Scientist: The target is crustacean hyperglycemic hormone from Armadillidium vulgare: RIFDTSCKGFYDRGLFAQLDRVCEDCYNLYRKPHVAAECRRDCYTTEVFESCLKDLMMHDFINEYKEMALMVS

The starting binder is an antibody Fv, numbered sequentially along each chain: VH: EVQLVQSGAEVKKPGESLKISCKGSGYDLLYDFIGWVRQMPGKGLEWMGMILLIFSKARYSPSFQGQVTISADKSITTAYLQWSSLKASDTAMYYCARVRLIPTPGDKQPWGQGTLVTVSS VL: DIVMTQTPLSSPVTLGQPASISCRSSQSLENIIGQRFLSWLQQRPGQPPRLLIYKVSDRFSGVPDRFSGSGAGTDFTLKISRVEAEDVGVYYCMQSLQYPYTFGGGTKVEIK

What is the site like?

Colleague: It is mostly helical, mixing nonpolar target residues such as Leu29, Phe61 and Met68 with charged ones such as Arg21, Asp25 and Glu64. All structures and binding outcomes here are computed, not measured.

Scientist: The first candidate changes heavy Tyr31 to Trp in CDR-H1 and light Ile32 to Tyr in CDR-L1. What happens?

Colleague: The old contacts are unknown, because the starting binder cannot be placed reliably. The calculation slightly favors the pair, which becomes the parent sequence. Heavy Trp31 lies against target Gly14, Leu15, Gln18 and Met68, its backbone hydrogen bonding to Gln18. Light Tyr32 hydrogen bonds to target Tyr30 and Asp55. Added aromatic surface may help, though neither replacement can be credited alone.

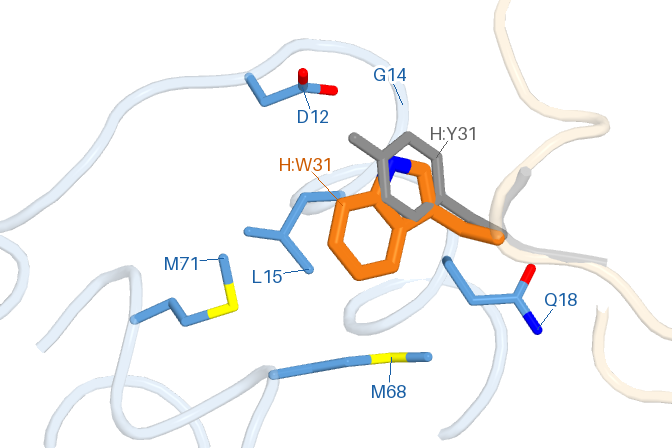
Heavy Tyr31 to Trp near target Gly14, Leu15, Gln18 and Met68, with the old side chain overlaid in gray, the new in orange and the target in blue. Only one of the repeated predictions is pictured each time, with dashes for its possible hydrogen bonds; the text counts only contacts that most of the models share.

Scientist: What about light Ile33 to Val, in CDR-L1?

Colleague: The isoleucine rests on target Leu29 and Tyr30. The prediction hardly moves, and the parent sequence stays. Valine reaches both residues, so the extra carbon seems dispensable.

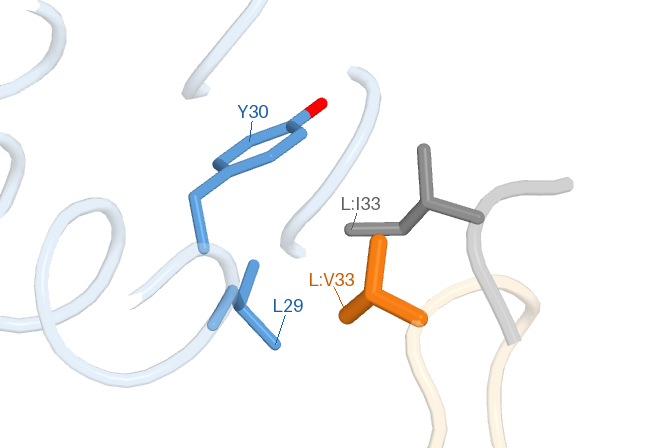
Light Ile33 to Val beside target Leu29 and Tyr30.

Scientist: And heavy Ile102 to Val, in CDR-H3, with light Ile33 to Leu?

Colleague: Heavy Ile102 grazes target Asp25, Asn28 and Leu56, while light Ile33 covers target Leu29 and Tyr30. The model finds this about as likely to bind, and it is not kept. The binder shifts, putting valine against target Asn28 and Leu29, and leucine against Tyr30. Heavy Trp31 gains hydrogen bonds but leaves target Leu15 and Met68, perhaps an even trade.

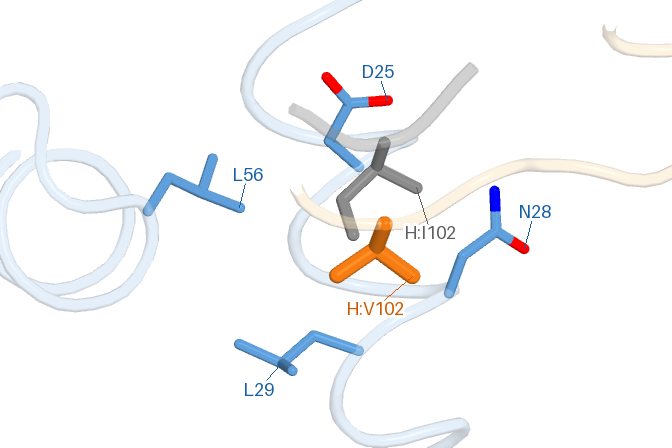
Heavy Ile102 to Val among target Asp25, Asn28, Leu29 and Leu56.

Scientist: How does heavy Leu101 to Arg, also in CDR-H3, fare?

Colleague: The leucine touches target Leu56. The calculation has no real preference, so the parent sequence stands. This candidate's placement is too uncertain to say what arginine touches.

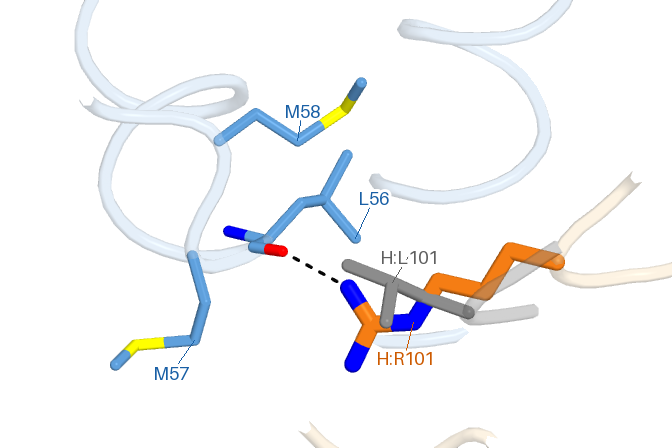
Heavy Leu101 to Arg with target Leu56, Met57 and Met58.

Scientist: Suppose heavy Leu101 to Arg comes with heavy Phe33 to Pro, in CDR-H1?

Colleague: The leucine meets target Leu56, and the phenylalanine sits against Met58, Phe61 and Tyr65. The pair is disfavored by the calculation and dropped. No dependable binding position emerges, so contacts cannot explain the decline.

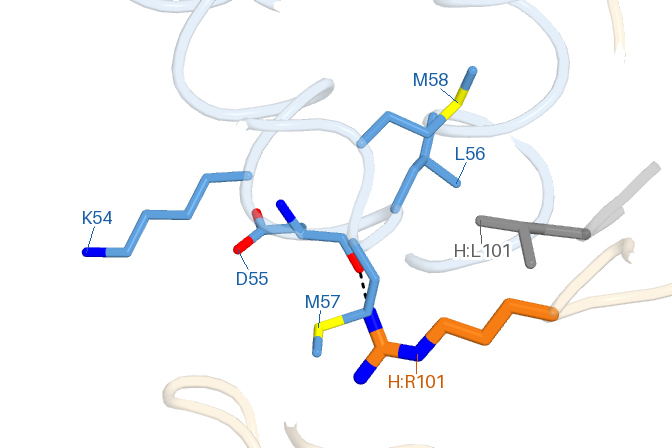
Heavy Leu101 to Arg in the paired candidate, with target Asp55, Leu56, Met57 and Met58.

Scientist: What does heavy Thr104 to Lys do in CDR-H3?

Colleague: The threonine just brushes target Asp25. By the model, the candidate is less likely to bind, so threonine stays. The new contacts are uncertain. Possibly another positive charge suits neither this arginine-bearing loop nor nearby target Arg21.

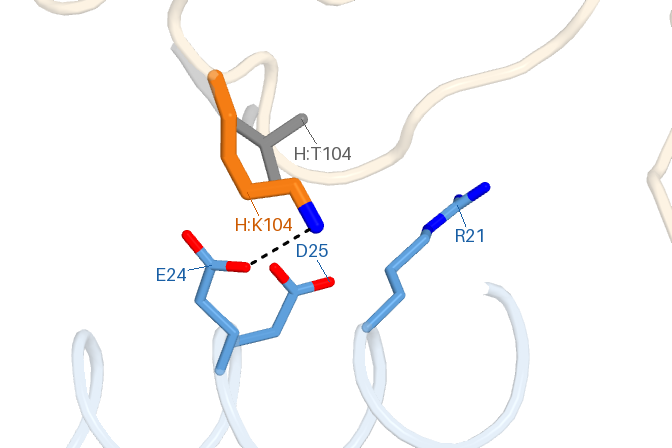
Heavy Thr104 to Lys with target Arg21, Glu24 and Asp25.

Scientist: And light Ile33 to Trp?

Colleague: This replaces the isoleucine on target Leu29 and Tyr30. The calculation disfavors it, and it is set aside. The binder no longer settles reliably, suggesting that the double ring is too bulky there.

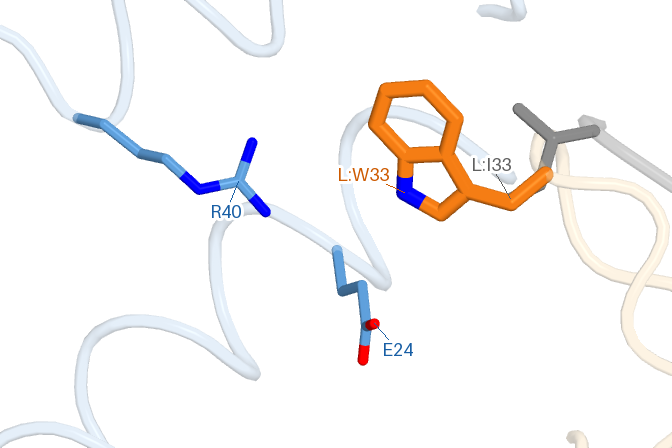
Light Ile33 to Trp with target Glu24 and Arg40, the old binder overlaid on the new pose.

Scientist: What about heavy Ile54 to Tyr, in CDR-H2, with heavy Arg100 to Gln, in CDR-H3?

Colleague: The isoleucine scarcely reaches target Met68, and the arginine presses against target Arg21, positive against positive. The candidate is slightly favored by the calculation and becomes the parent sequence. Tyrosine meets target Met71 and glutamine only skims Arg21, while light Tyr32 loses its hydrogen bond to target Tyr30. Reduced repulsion, added packing or both could be responsible.

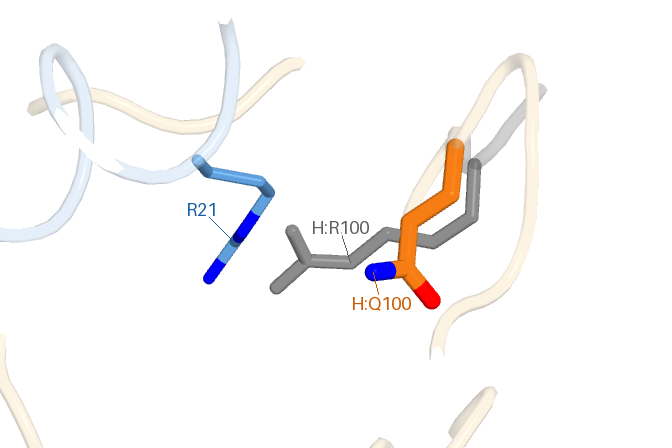
Heavy Arg100 to Gln beside target Arg21.

Scientist: How about heavy Phe33 to Pro together with heavy Ile102 to Val?

Colleague: The phenylalanine now contacts target Phe61, and the isoleucine Asp25 and Leu56. This candidate is less likely to bind, by the model, and is discarded. Its position on the target is unresolved, leaving the cause unclear.

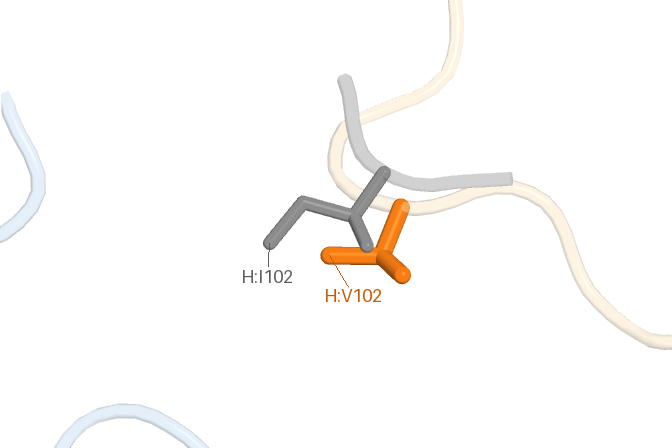
Heavy Ile102 to Val, old binder overlaid, with no target residue near enough to draw.

Scientist: What follows from light Gln35 to Val, in CDR-L1?

Colleague: The glutamine leans on target Leu29. The prediction is about level, and the parent sequence stays. Valine preserves that contact. Elsewhere, heavy Tyr27 and light Tyr32 gain hydrogen bonds while heavy Lys57 loses contacts with target Asp60 and Phe61, changes that may cancel.

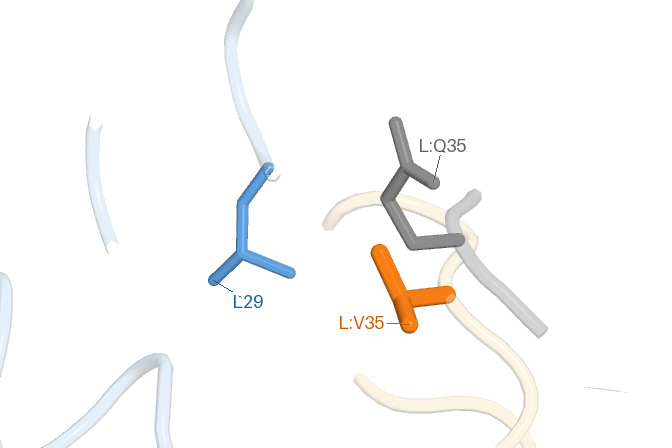
Light Gln35 to Val beside target Leu29.

Scientist: What if we return heavy Trp31 to Tyr and light Tyr32 to Ile?

Colleague: Heavy Trp31 spans target Gly14, Leu15, Met68 and Met71, and light Tyr32 hydrogen bonds to target Asp55. By the model, the reversal is probably less likely to bind, and it is not adopted. The restored tyrosine hydrogen bonds to target Asp12 but misses Met71, and isoleucine only grazes Asp55. New hydrogen bonds may not make up for the lost contacts, but the two replacements' effects are not separated.

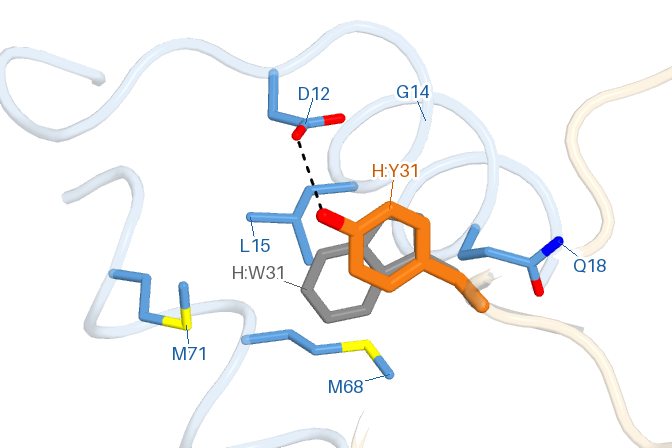
Heavy Trp31 to Tyr among target Asp12, Gly14, Leu15, Gln18, Met68 and Met71.

Scientist: And heavy Phe33 to Pro by itself?

Colleague: That removes the ring touching target Phe61. The calculation is roughly indifferent, so phenylalanine stays. Proline meets target Met58, heavy Asp28 forms a salt bridge with target Arg21, and heavy Gln100 hydrogen bonds to target Asp25. These may compensate, and proline's earlier setbacks seem to depend on the accompanying replacements.

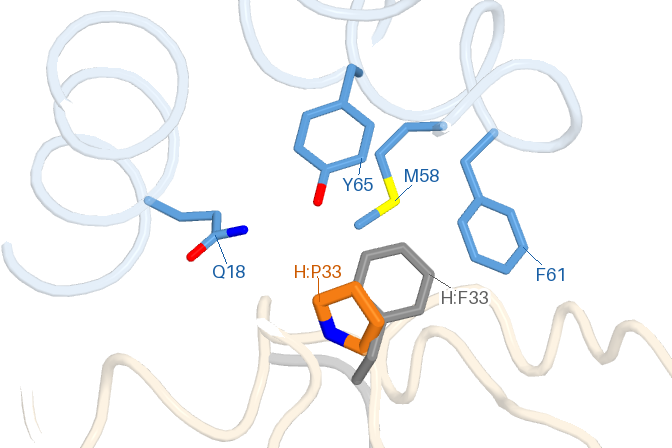
Heavy Phe33 to Pro with target Gln18, Met58, Phe61 and Tyr65.

Scientist: How does heavy Ile102 to Val do with light Tyr32 to Ile?

Colleague: Heavy Ile102 lies on target Asp25 and Leu56, and light Tyr32 bonds to target Asp55. Predicted binding is much the same, and neither is kept. Valine moves to target Arg21 and Met58, and the new isoleucine finds Leu29. The tyrosine's hydrogen bond therefore looks replaceable in this setting.

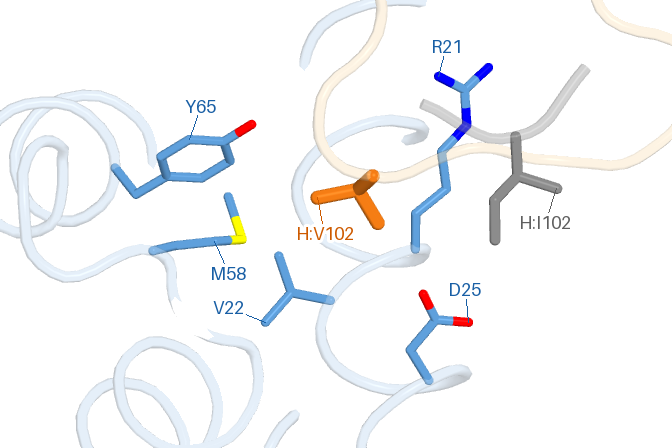
Heavy Ile102 to Val near target Arg21, Asp25 and Met58, with the old binder overlaid.

Scientist: What does light Ile33 to Val do in the current parent sequence?

Colleague: Here the isoleucine touches target Leu29. Again the calculation sees little difference, and isoleucine remains. Valine contacts target Leu29 and Tyr30, consistent with a modest aliphatic side chain being enough.

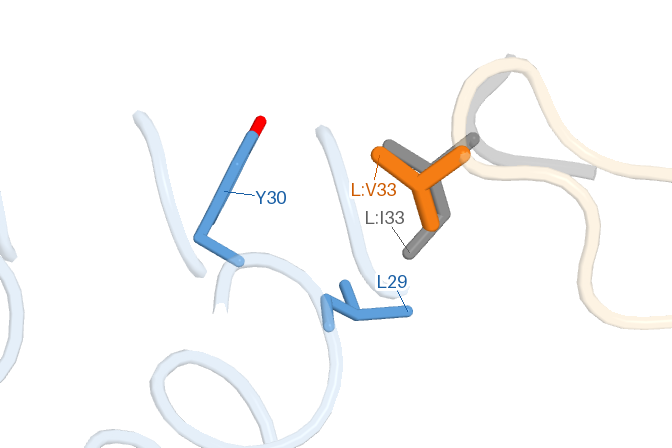
Light Ile33 to Val near target Leu29 and Tyr30, with the old binder overlaid.

Scientist: And heavy Arg98 to Gln, at the base of CDR-H3?

Colleague: The arginine makes no lasting contact with the target. The replacement is favored by the calculation and enters the parent sequence. Glutamine makes none either, so contacts do not explain the gain. It might alter the loop's shape or ease longer-range repulsion from target Arg21.

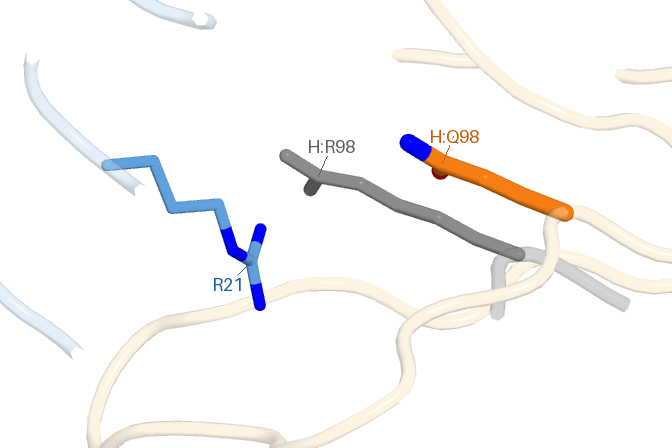
Heavy Arg98 to Gln with target Arg21.

Scientist: What does heavy Leu101 to Arg do in this background?

Colleague: The leucine now rests on target Met58. By the model, the candidate is more likely to bind, and it becomes the parent sequence. Arginine lies along target Leu56 and Met57 and hydrogen bonds to the Leu56 backbone, while heavy Asp28 and Asp32 gain contacts with target Gln18. This replacement makes no difference in the earlier background, so perhaps the loop accommodates it better without the arginines at heavy 98 and 100.

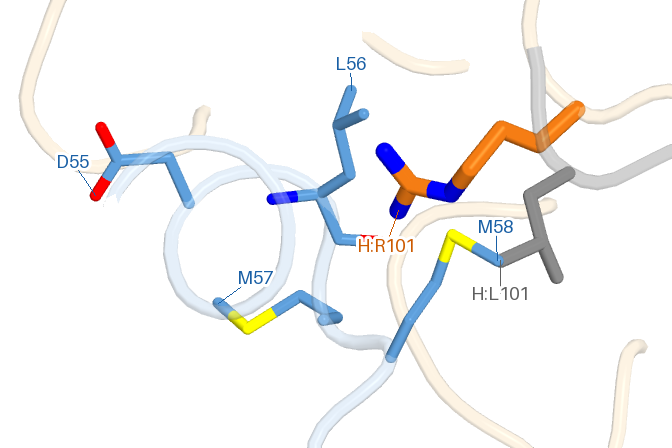
Heavy Leu101 to Arg beside target Asp55, Leu56, Met57 and Met58.

Scientist: How about light Gln35 to Arg?

Colleague: The glutamine touches target Leu29 and hydrogen bonds to the Asn28 backbone. The calculation slightly favors arginine, which is carried forward. It keeps that bond and lies against target Arg31, despite their like charges. Meanwhile, light Lys55 is no longer close to that target arginine, and light Tyr32 settles against target Tyr30. Those adjustments may outweigh the new repulsion.

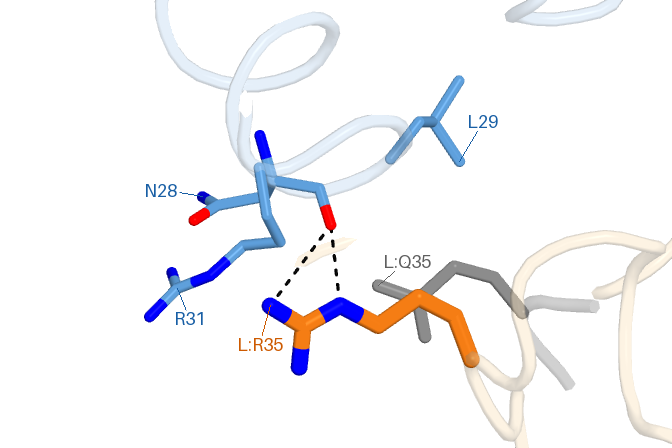
Light Gln35 to Arg with target Asn28, Leu29 and Arg31.

Scientist: And light Ser96 to Thr, in CDR-L3?

Colleague: The serine has no consistent target contact. The prediction is essentially unchanged, so serine stays. Threonine has none either, and contacts gained elsewhere, including a salt bridge from heavy Arg101 to target Asp25, bring no evident benefit.

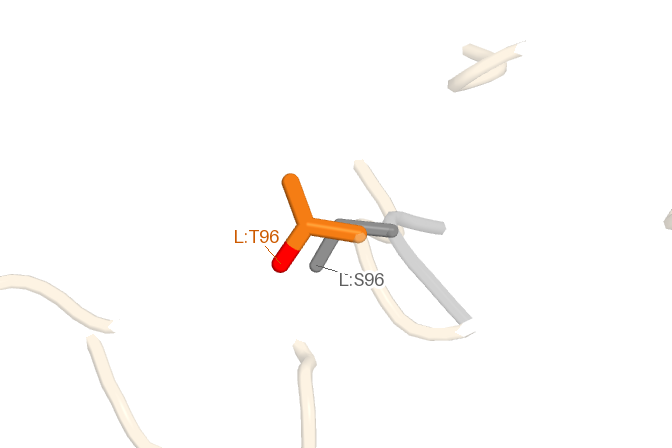
Light Ser96 to Thr, with no target residue near enough to draw.

Scientist: Which design comes out best overall?

Colleague: The one carrying heavy Trp31, Tyr54, Gln98, Gln100 and Arg101 with light Tyr32 and Arg35. By the model, it is far more likely to bind than the start, although confidence in its interface is only moderate. Its sequence is: VH: EVQLVQSGAEVKKPGESLKISCKGSGYDLLWDFIGWVRQMPGKGLEWMGMILLYFSKARYSPSFQGQVTISADKSITTAYLQWSSLKASDTAMYYCAQVQRIPTPGDKQPWGQGTLVTVSS VL: DIVMTQTPLSSPVTLGQPASISCRSSQSLENYIGRRFLSWLQQRPGQPPRLLIYKVSDRFSGVPDRFSGSGAGTDFTLKISRVEAEDVGVYYCMQSLQYPYTFGGGTKVEIK

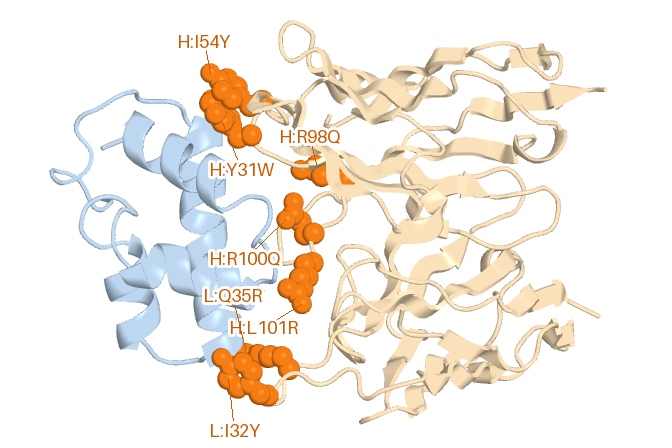
The final complex, with the target pale blue, the binder pale orange and side chains that differ from the start as orange spheres.

Scientist: So what does this target want from a binder?

Colleague: The predictions favor aromatic cover for its nonpolar helical surface. Heavy Trp31 spans target Gly14, Leu15, Met68 and Met71, and heavy Tyr54 adds to the Met71 contact, though each arrives with another replacement. Unchanged heavy Leu52 and Phe55 extend the packing, while heavy Lys57 and Arg59 form salt bridges with target Glu64 and Asp60, respectively. Their importance is untested.

In CDR-H3, the placement of charge seems to matter. The favored arrangement has neutral glutamines at heavy 98 and 100, heavy Asp107 paired with target Arg21 and, in that setting, heavy Arg101 reaching the target Leu56 backbone. The predictions accept a modest aliphatic residue at light 33, against target Leu29 and Tyr30, and slightly prefer arginine at light 35, bonded to the target Asn28 backbone.

They argue against tryptophan at light 33, lysine at heavy 104 in the arginine-rich loop, and proline at heavy 33 combined with either CDR-H3 replacement tried alongside it.